Q: The target is a DUF3221 domain-containing protein from Pontibacter, possibly just one domain of it: MPDTQPDVYGYITHIKYTAKNGSKSSAVVAVKSLEDVVSTYKDASVRIDEHTLMENEVGEKLDIGQLREGHQIQAWFEGEVQEKDPVLGYAKAVRISP

The starting design is a 90-residue minibinder: SYLFYELLDKLKREPSSKDAIVKIIFLFMIDYKSEEEVRRNIREFVSAVRKSKKAEEIIKYIREVLDTFKDSEDEDMKEVIRILNELLNQ

Modelled complex:
């Protein structure tokens, strides 16, 4: 799990599962910024797949199906960030609370 | 539970901590076992908020968070919203 400033830091407002077979192996989550925390971006759409490192605050691994609206999330992007409103990026890692 | 009381204590030290407020609200949903238990914990949360010097600011933020989820289809979230609104309006 990265120890750098997260790109996104907020709470999940919506989850859309994106795998073509209907499985919970990939998702795009909408994140509303806490705003009083340090992050590169504010509100964001975060793309997550089976390669994303997903952990809770104590370092236990999670899967995408365990995500819920209201979870706090920190996300670290990898690669190009699409400068939409809100931005869209692929997360190499996310930390979920609770 | 220990986490709930730890978060309440953090909120007392840092009354405008959005991190603590959001964690507490969603702990009610995630650890939902019965309406009676959740209502008891929400009463304790609301009581702590009302004793804060920042009560109005905290309540305003709680209402903003709840409004974000007003159309949620999550039954536990809907119950937490209902109970929390009820107790904030007393």
């Amino acid at each position: 799990m990265p120890d750098t400033q997260p790109d996104v830091y907020g709470y999940i407002t919506h989850i859309k599962y994106t795998a073509k077979n209907g499985s919970k192996s990939s998702a795009v989550v909408a994140v509303k910024s806490l705003e009083d925390v340090v992050s590169t971006y504010k509100d964001a759409s975060v793309r997550i797949d089976e390669h994303t490192l997903m952990e809770n605050e104590v370092g236990e691994k999670l899967d995408i199906g365990q995500l819920r609206e209201g979870h706090q999330i920190q996300a670290w992007f990898e690669g190009e960030v699409q400068e939409k409103d809100p931005v869209l990026g692929y997360a190499k890692a996310v930390r979920i609370s609770p | 539970s220990y986490l709930f009381y730890e978060l309440l204590d953090k909120l007392k030290r840092e009354p405008s901590s959005k991190d603590a407020i959001v964690k507490i609200i969603f702990l009610f949903m995630i650890d939902y076992k019965s309406e009676e238990e959740v209502r008891r914990n929400i009463r304790e949360f609301v009581s702590a908020v009302r004793k804060s010097k920042k009560a109005e600011e905290i309540i305003k933020y709680i209402r903003e968070v709840l409004d974000t989820f007003k159309d949620s289809e999550d039954e536990d979230m809907k119950e937490v919203i209902r109970i929390l609104n009820e107790l904030l309006n007393q």

Where do the two meet?

A: Every structure and binding outcome described here is computed, not measured. The site spans target strand residues, including Y11, T13, G70 and Q72, and loop residues such as L34, R68, E69 and P98.

From the binder's second helix, D19 hydrogen-bonds to target Q72, V22 rests against Y11 and Q72, F26 covers G70, and M29 lies against R68. From its fourth helix, T68 touches target T13, while F69 meets Y11, E69 and G70. Binder D74, in a loop, forms a salt bridge with target R68.

Q: What does the binder substitution D76F, in the fifth helix, do?

A: It ranks worse than the starting design, which remains the running best. The aspartate has no stable target contact in that design, and with phenylalanine the binder cannot be placed reliably. A bulky hydrophobic ring may suit this spot less than a charge does, but the contacts do not settle it.

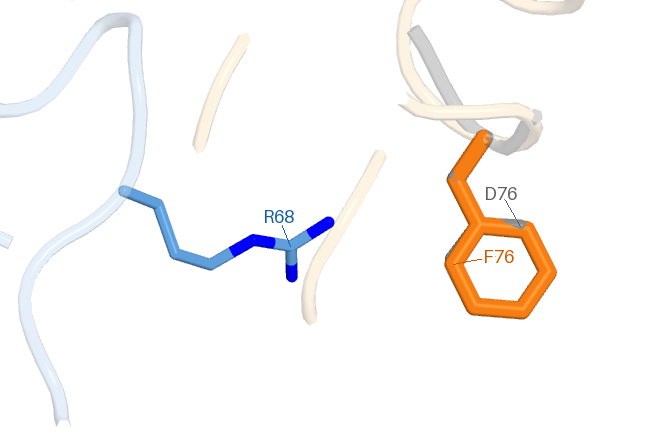
D76F overlaid on the earlier pose near target R68, with the old side chain gray, the new one orange and the target's residues blue. Each close-up shows one of several predicted models, with close polar atoms joined by dashes; the text follows the consensus of the predictions, so the two can differ.

Q: How about V38K, in the third helix?

A: This is predicted to boost binding greatly, and it becomes the running best. Neither valine nor lysine holds a contact with the target, so the effect is presumably indirect. Elsewhere, binder D76 gains a salt bridge to target R68, D19 meets L34, and V22 meets G70. Binder K18 lets go of target L34 and D36, and K23 loses its salt bridge to E57.

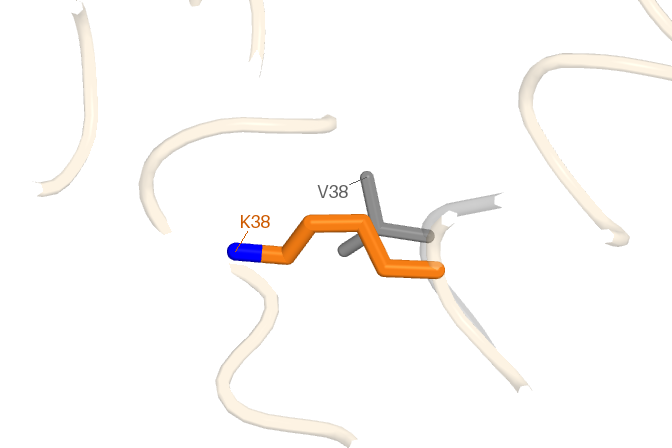
V38K, with the old binder overlaid on the new pose and no target residue near enough to draw.

Q: With K38 carried forward, what happens with T68P in the fourth helix?

A: The variant comes out behind in the prediction and is dropped. Threonine at this stage touches target K32, whereas proline touches T13. Binder K18 regains target D36, but contacts from D19 to L34, V22 to G70 and F26 to R68 disappear. Proline lacks the backbone hydrogen that helices use for bonding, so it may distort the helix and shift the fit.

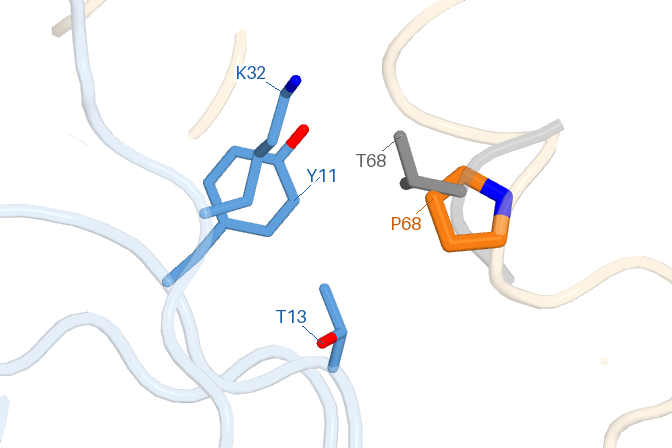
T68P beside target Y11, T13 and K32.

Q: And F26Y, in the second helix?

A: The modelled interaction gets much stronger, making this the running best. Phenylalanine lies against target R68, G70, H71 and P98. Tyrosine gives up R68, keeps the others and adds a hydrogen bond to H71. The likely advantage is that the ring still covers this patch while its hydroxyl supplies a polar anchor.

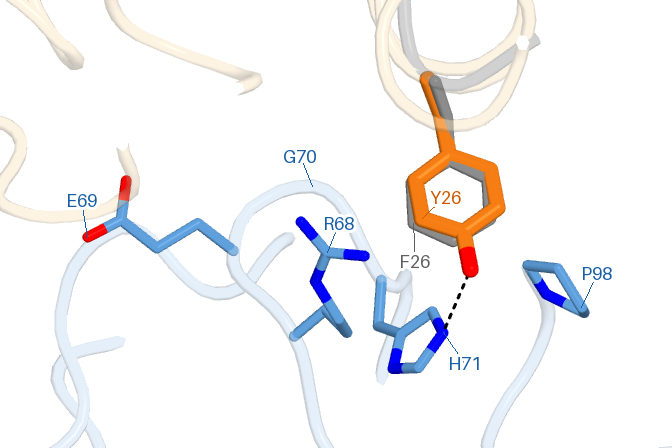
F26Y among target R68, E69, G70, H71 and P98.

Q: On the design with K38 and Y26, how does E79T in the fifth helix fare?

A: It ranks far worse, so E79 stays. Neither side chain engages the target steadily, yet binder M29 loses target R68, and binder T68 loses both K32 and a hydrogen bond it now makes to Y11. Threonine favors helices less than glutamate does and removes a charge, either of which might unsettle the binding face.

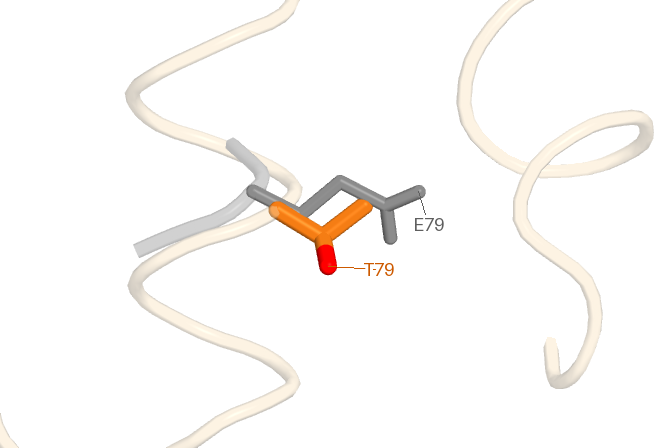
E79T, with no target residue within drawing range.

Q: What about D76A, in the same helix?

A: That is predicted to diminish binding sharply, and it is not kept. In the running best, D76 forms a salt bridge with target R68, which alanine only grazes. No other contact changes, so the lost charge pair is the likely cause.

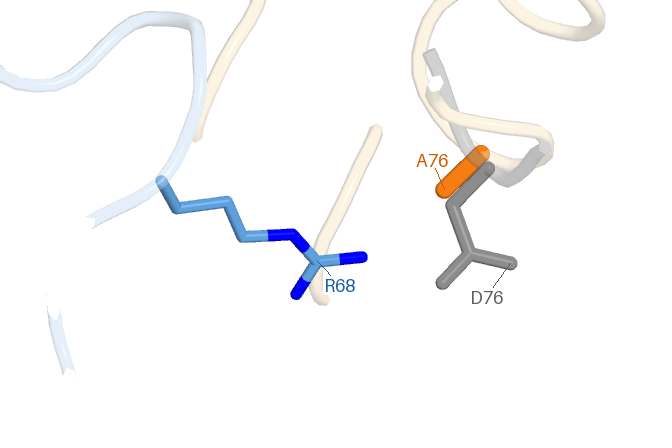
D76A next to target R68.

Q: What does F69L do in the binder's fourth helix?

A: It comes out far behind in the prediction. Phenylalanine sits against target Y11, T13, E69 and G70, while the leucine variant has no dependable docking position. Hydrophobicity alone seems insufficient, perhaps because a branched side chain cannot cover the surface as a flat ring does. F69 stays.

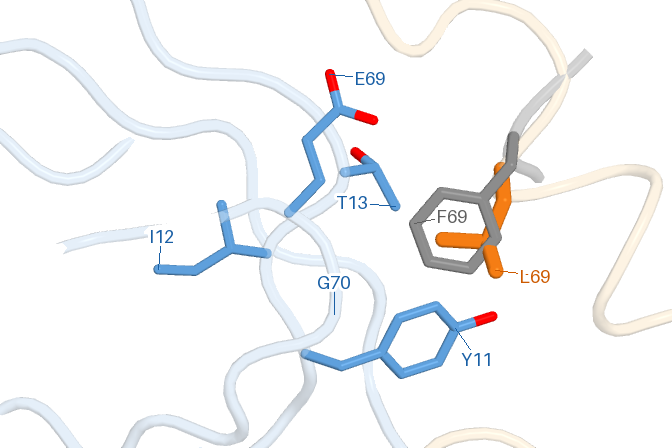
F69L overlaid on the earlier pose, with target Y11, I12, T13, E69 and G70.

Q: And tyrosine there, F69Y?

A: This also ranks far worse and is set aside. Phenylalanine's contacts give way to an uncertain placement of the whole binder. The added hydroxyl may lack room or a hydrogen-bonding partner, so the same chemical change that helps the prediction at binder position 26 hurts it here.

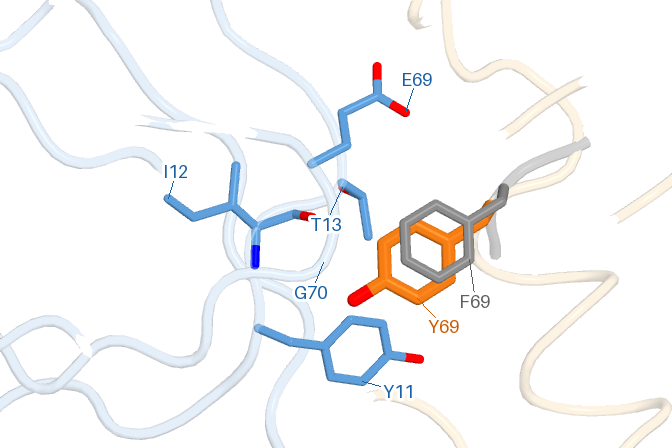
F69Y superimposed on the earlier pose beside target Y11, I12, T13, E69 and G70.

Q: How does D19S, in the second helix, compare?

A: It comes out ahead in the prediction and becomes the running best. Serine keeps aspartate's contact with target L34 and the backbone hydrogen bond to Q72, then adds another hydrogen bond to Q72. A small, neutral hydroxyl can both donate and accept, which may suit the glutamine better than a carboxylate. Meanwhile, binder F69 loses its contact with target E69.

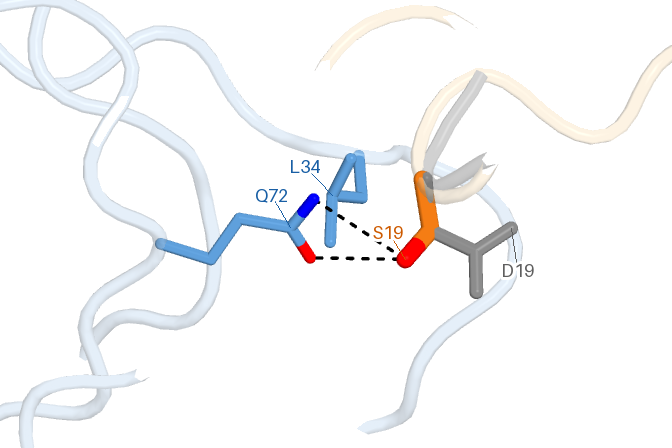
D19S with target L34 and Q72.

Q: With S19, Y26 and K38 in place, what comes of F69K?

A: The modelled interaction gets much weaker, and the running best stands. The ring rests on target Y11, T13 and G70, but lysine yields no trustworthy arrangement of the complex. A flexible, charged side chain probably loses that flat packing and is costly to shield from water.

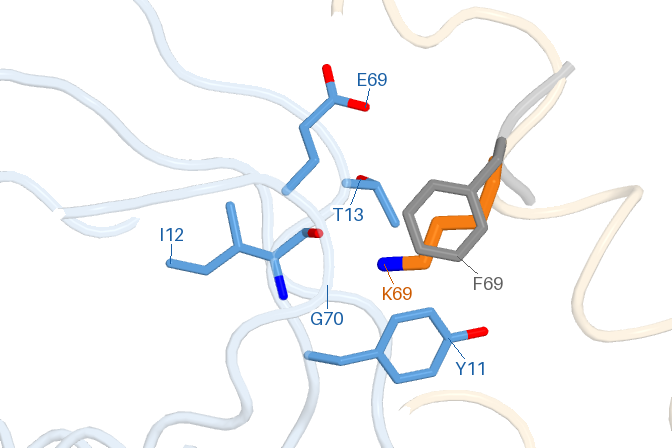
F69K overlaid on the earlier pose near target Y11, I12, T13, E69 and G70.

Q: What about K18F, in the second helix?

A: It ranks worse, so lysine remains. K18 only brushes target L34 and E35, and phenylalanine merely brushes L34, apparently leaving a hydrophobic ring with little to cover. Binder F69 regains target E69, but binder E73 loses its backbone hydrogen bond to that residue.

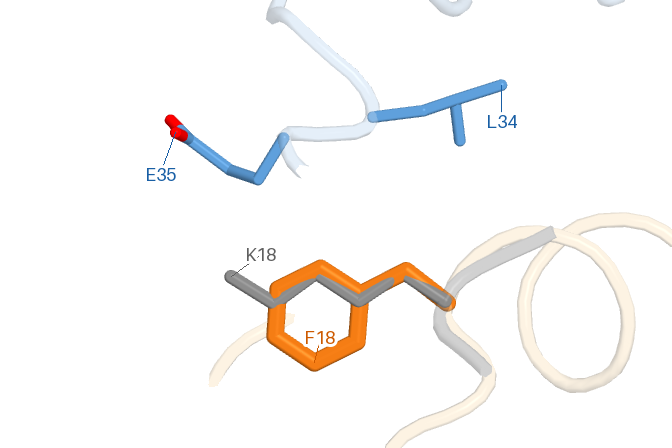
K18F near target L34 and E35.

Q: And S16N, in the loop before that helix?

A: Predicted binding is essentially unchanged, and S16 is retained. Serine makes only glancing contact with target D36, and asparagine finds no lasting partner. There seems to be little at stake in exchanging these polar residues at the rim.

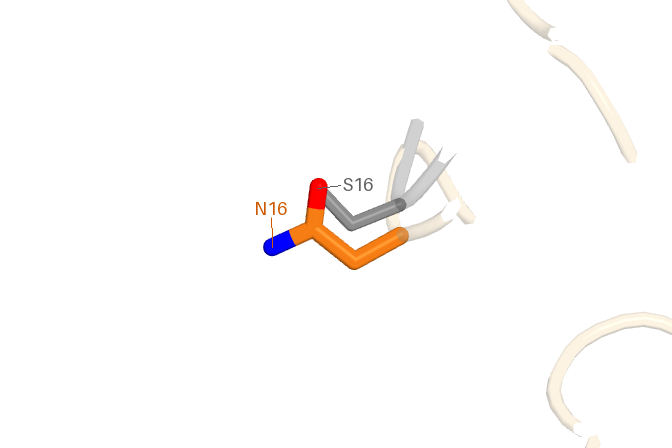
S16N, with no target residue close enough to show.

Q: What does F69Y do now that the binder carries S19?

A: Again it falls far behind in the prediction and is discarded. Phenylalanine contacts target Y11, T13 and G70, whereas the tyrosine variant cannot be docked with confidence. The serine evidently does not offset the cost of that hydroxyl.

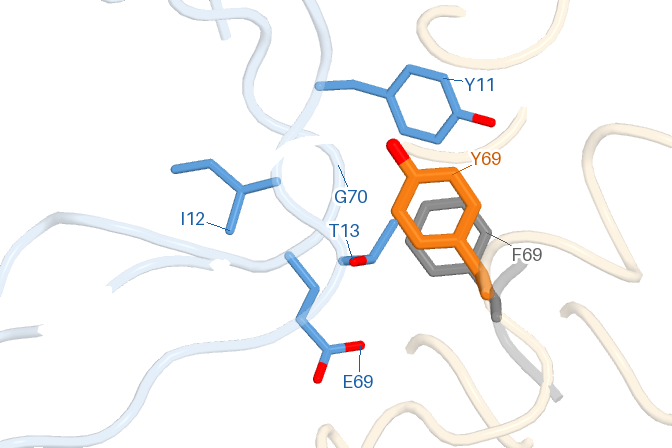
F69Y in the S19 binder, overlaid on the earlier pose with target Y11, I12, T13, E69 and G70.

Q: How does V22L, in the second helix, turn out?

A: It is predicted to diminish binding greatly, so valine stays. V22 touches target Y11 and G70, but leucine keeps only Y11. Binder S19 also loses target L34, and Y26 loses G70 and its hydrogen bond to H71, although F69 regains E69. The longer side chain may wedge this helix away from the target.

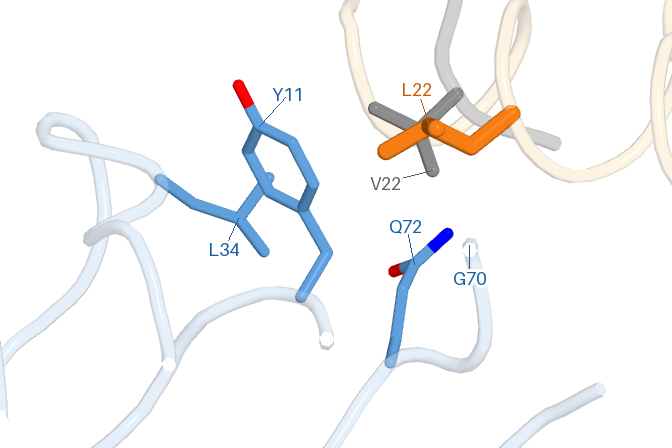
V22L among target Y11, L34, G70 and Q72.

Q: Further along that helix, what about M29E?

A: The variant ranks far worse and is not carried forward. Like methionine, glutamate lies against target R68, and it even adds a salt bridge. Binder E73, however, loses its backbone hydrogen bond to target E69, while binder F69 gains contact there. With binder D74 and D76 already paired to R68, another acid may crowd too much negative charge together. A new salt bridge need not be a net gain.

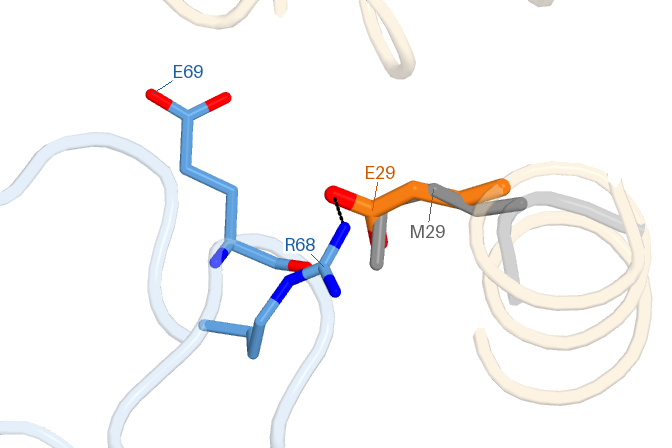
M29E beside target R68 and E69.

Q: What happens with T68S, in the fourth helix?

A: It comes out about level in the prediction, and the running best keeps threonine. Both residues hydrogen-bond to target Y11 and rest against Y11 and K32, suggesting that threonine's methyl group is dispensable. Binder E73 gains a hydrogen bond to target H14 without an evident benefit.

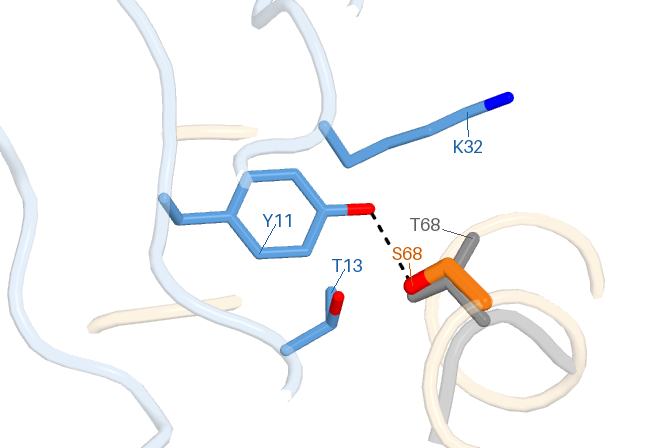
T68S with target Y11, T13 and K32.

Q: And T68V?

A: The modelled interaction gets weaker, so T68 stays. Valine resembles threonine in shape but has no hydroxyl, and it trades the Y11 hydrogen bond and the Y11 and K32 packing for contact with target T13. Binder Y26 and F69 both lose target G70, and M29 loses R68. Together with serine and proline, this suggests that the hydroxyl helps position the binder.

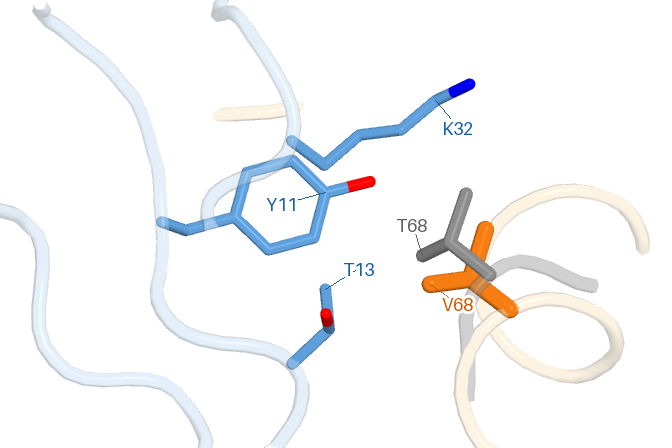
T68V alongside target Y11, T13 and K32.

Q: Which design is best overall?

A: The one combining D19S, F26Y and V38K ranks far better than the start, and its interface is predicted with confidence. Its sequence is: SYLFYELLDKLKREPSSKSAIVKIIYLFMIDYKSEEEKRRNIREFVSAVRKSKKAEEIIKYIREVLDTFKDSEDEDMKEVIRILNELLNQ

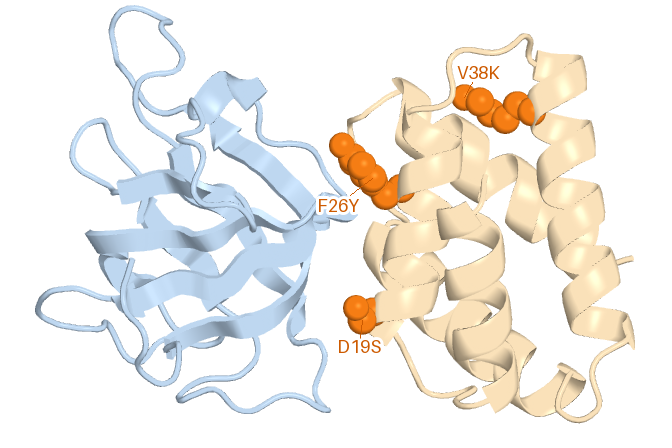
The whole final complex, with the target pale blue, the binder pale orange and the side chains that differ from the start as orange spheres.

Q: What does this target want from a binder?

A: The predictions favor a closely fitted nonpolar center over target Y11, T13 and G70, built from phenylalanine at binder position 69 and a compact valine at 22. Around it they favor hydroxyl-bearing residues with partners: serine at 19 for target Q72, tyrosine at 26 for H71, and threonine or serine at 68 for Y11.

At target R68, the favored design offers binder D74 and D76 for salt bridges, neutral M29 for packing and Y32 for a hydrogen bond. Binder S72, E73 and M77 engage target E69, and binder K23 reaches Q72 and S97. Among these, only positions 29 and 76 are probed by substitution. Away from direct contact, the predictions prefer lysine to valine at binder position 38 and glutamate to threonine at 79.

They argue against leucine, tyrosine or lysine at binder position 69, the extra bulk of leucine at 22, and proline or valine at 68. They also disfavor phenylalanine at 18, adding an acid at 29, and removing the acid at 76.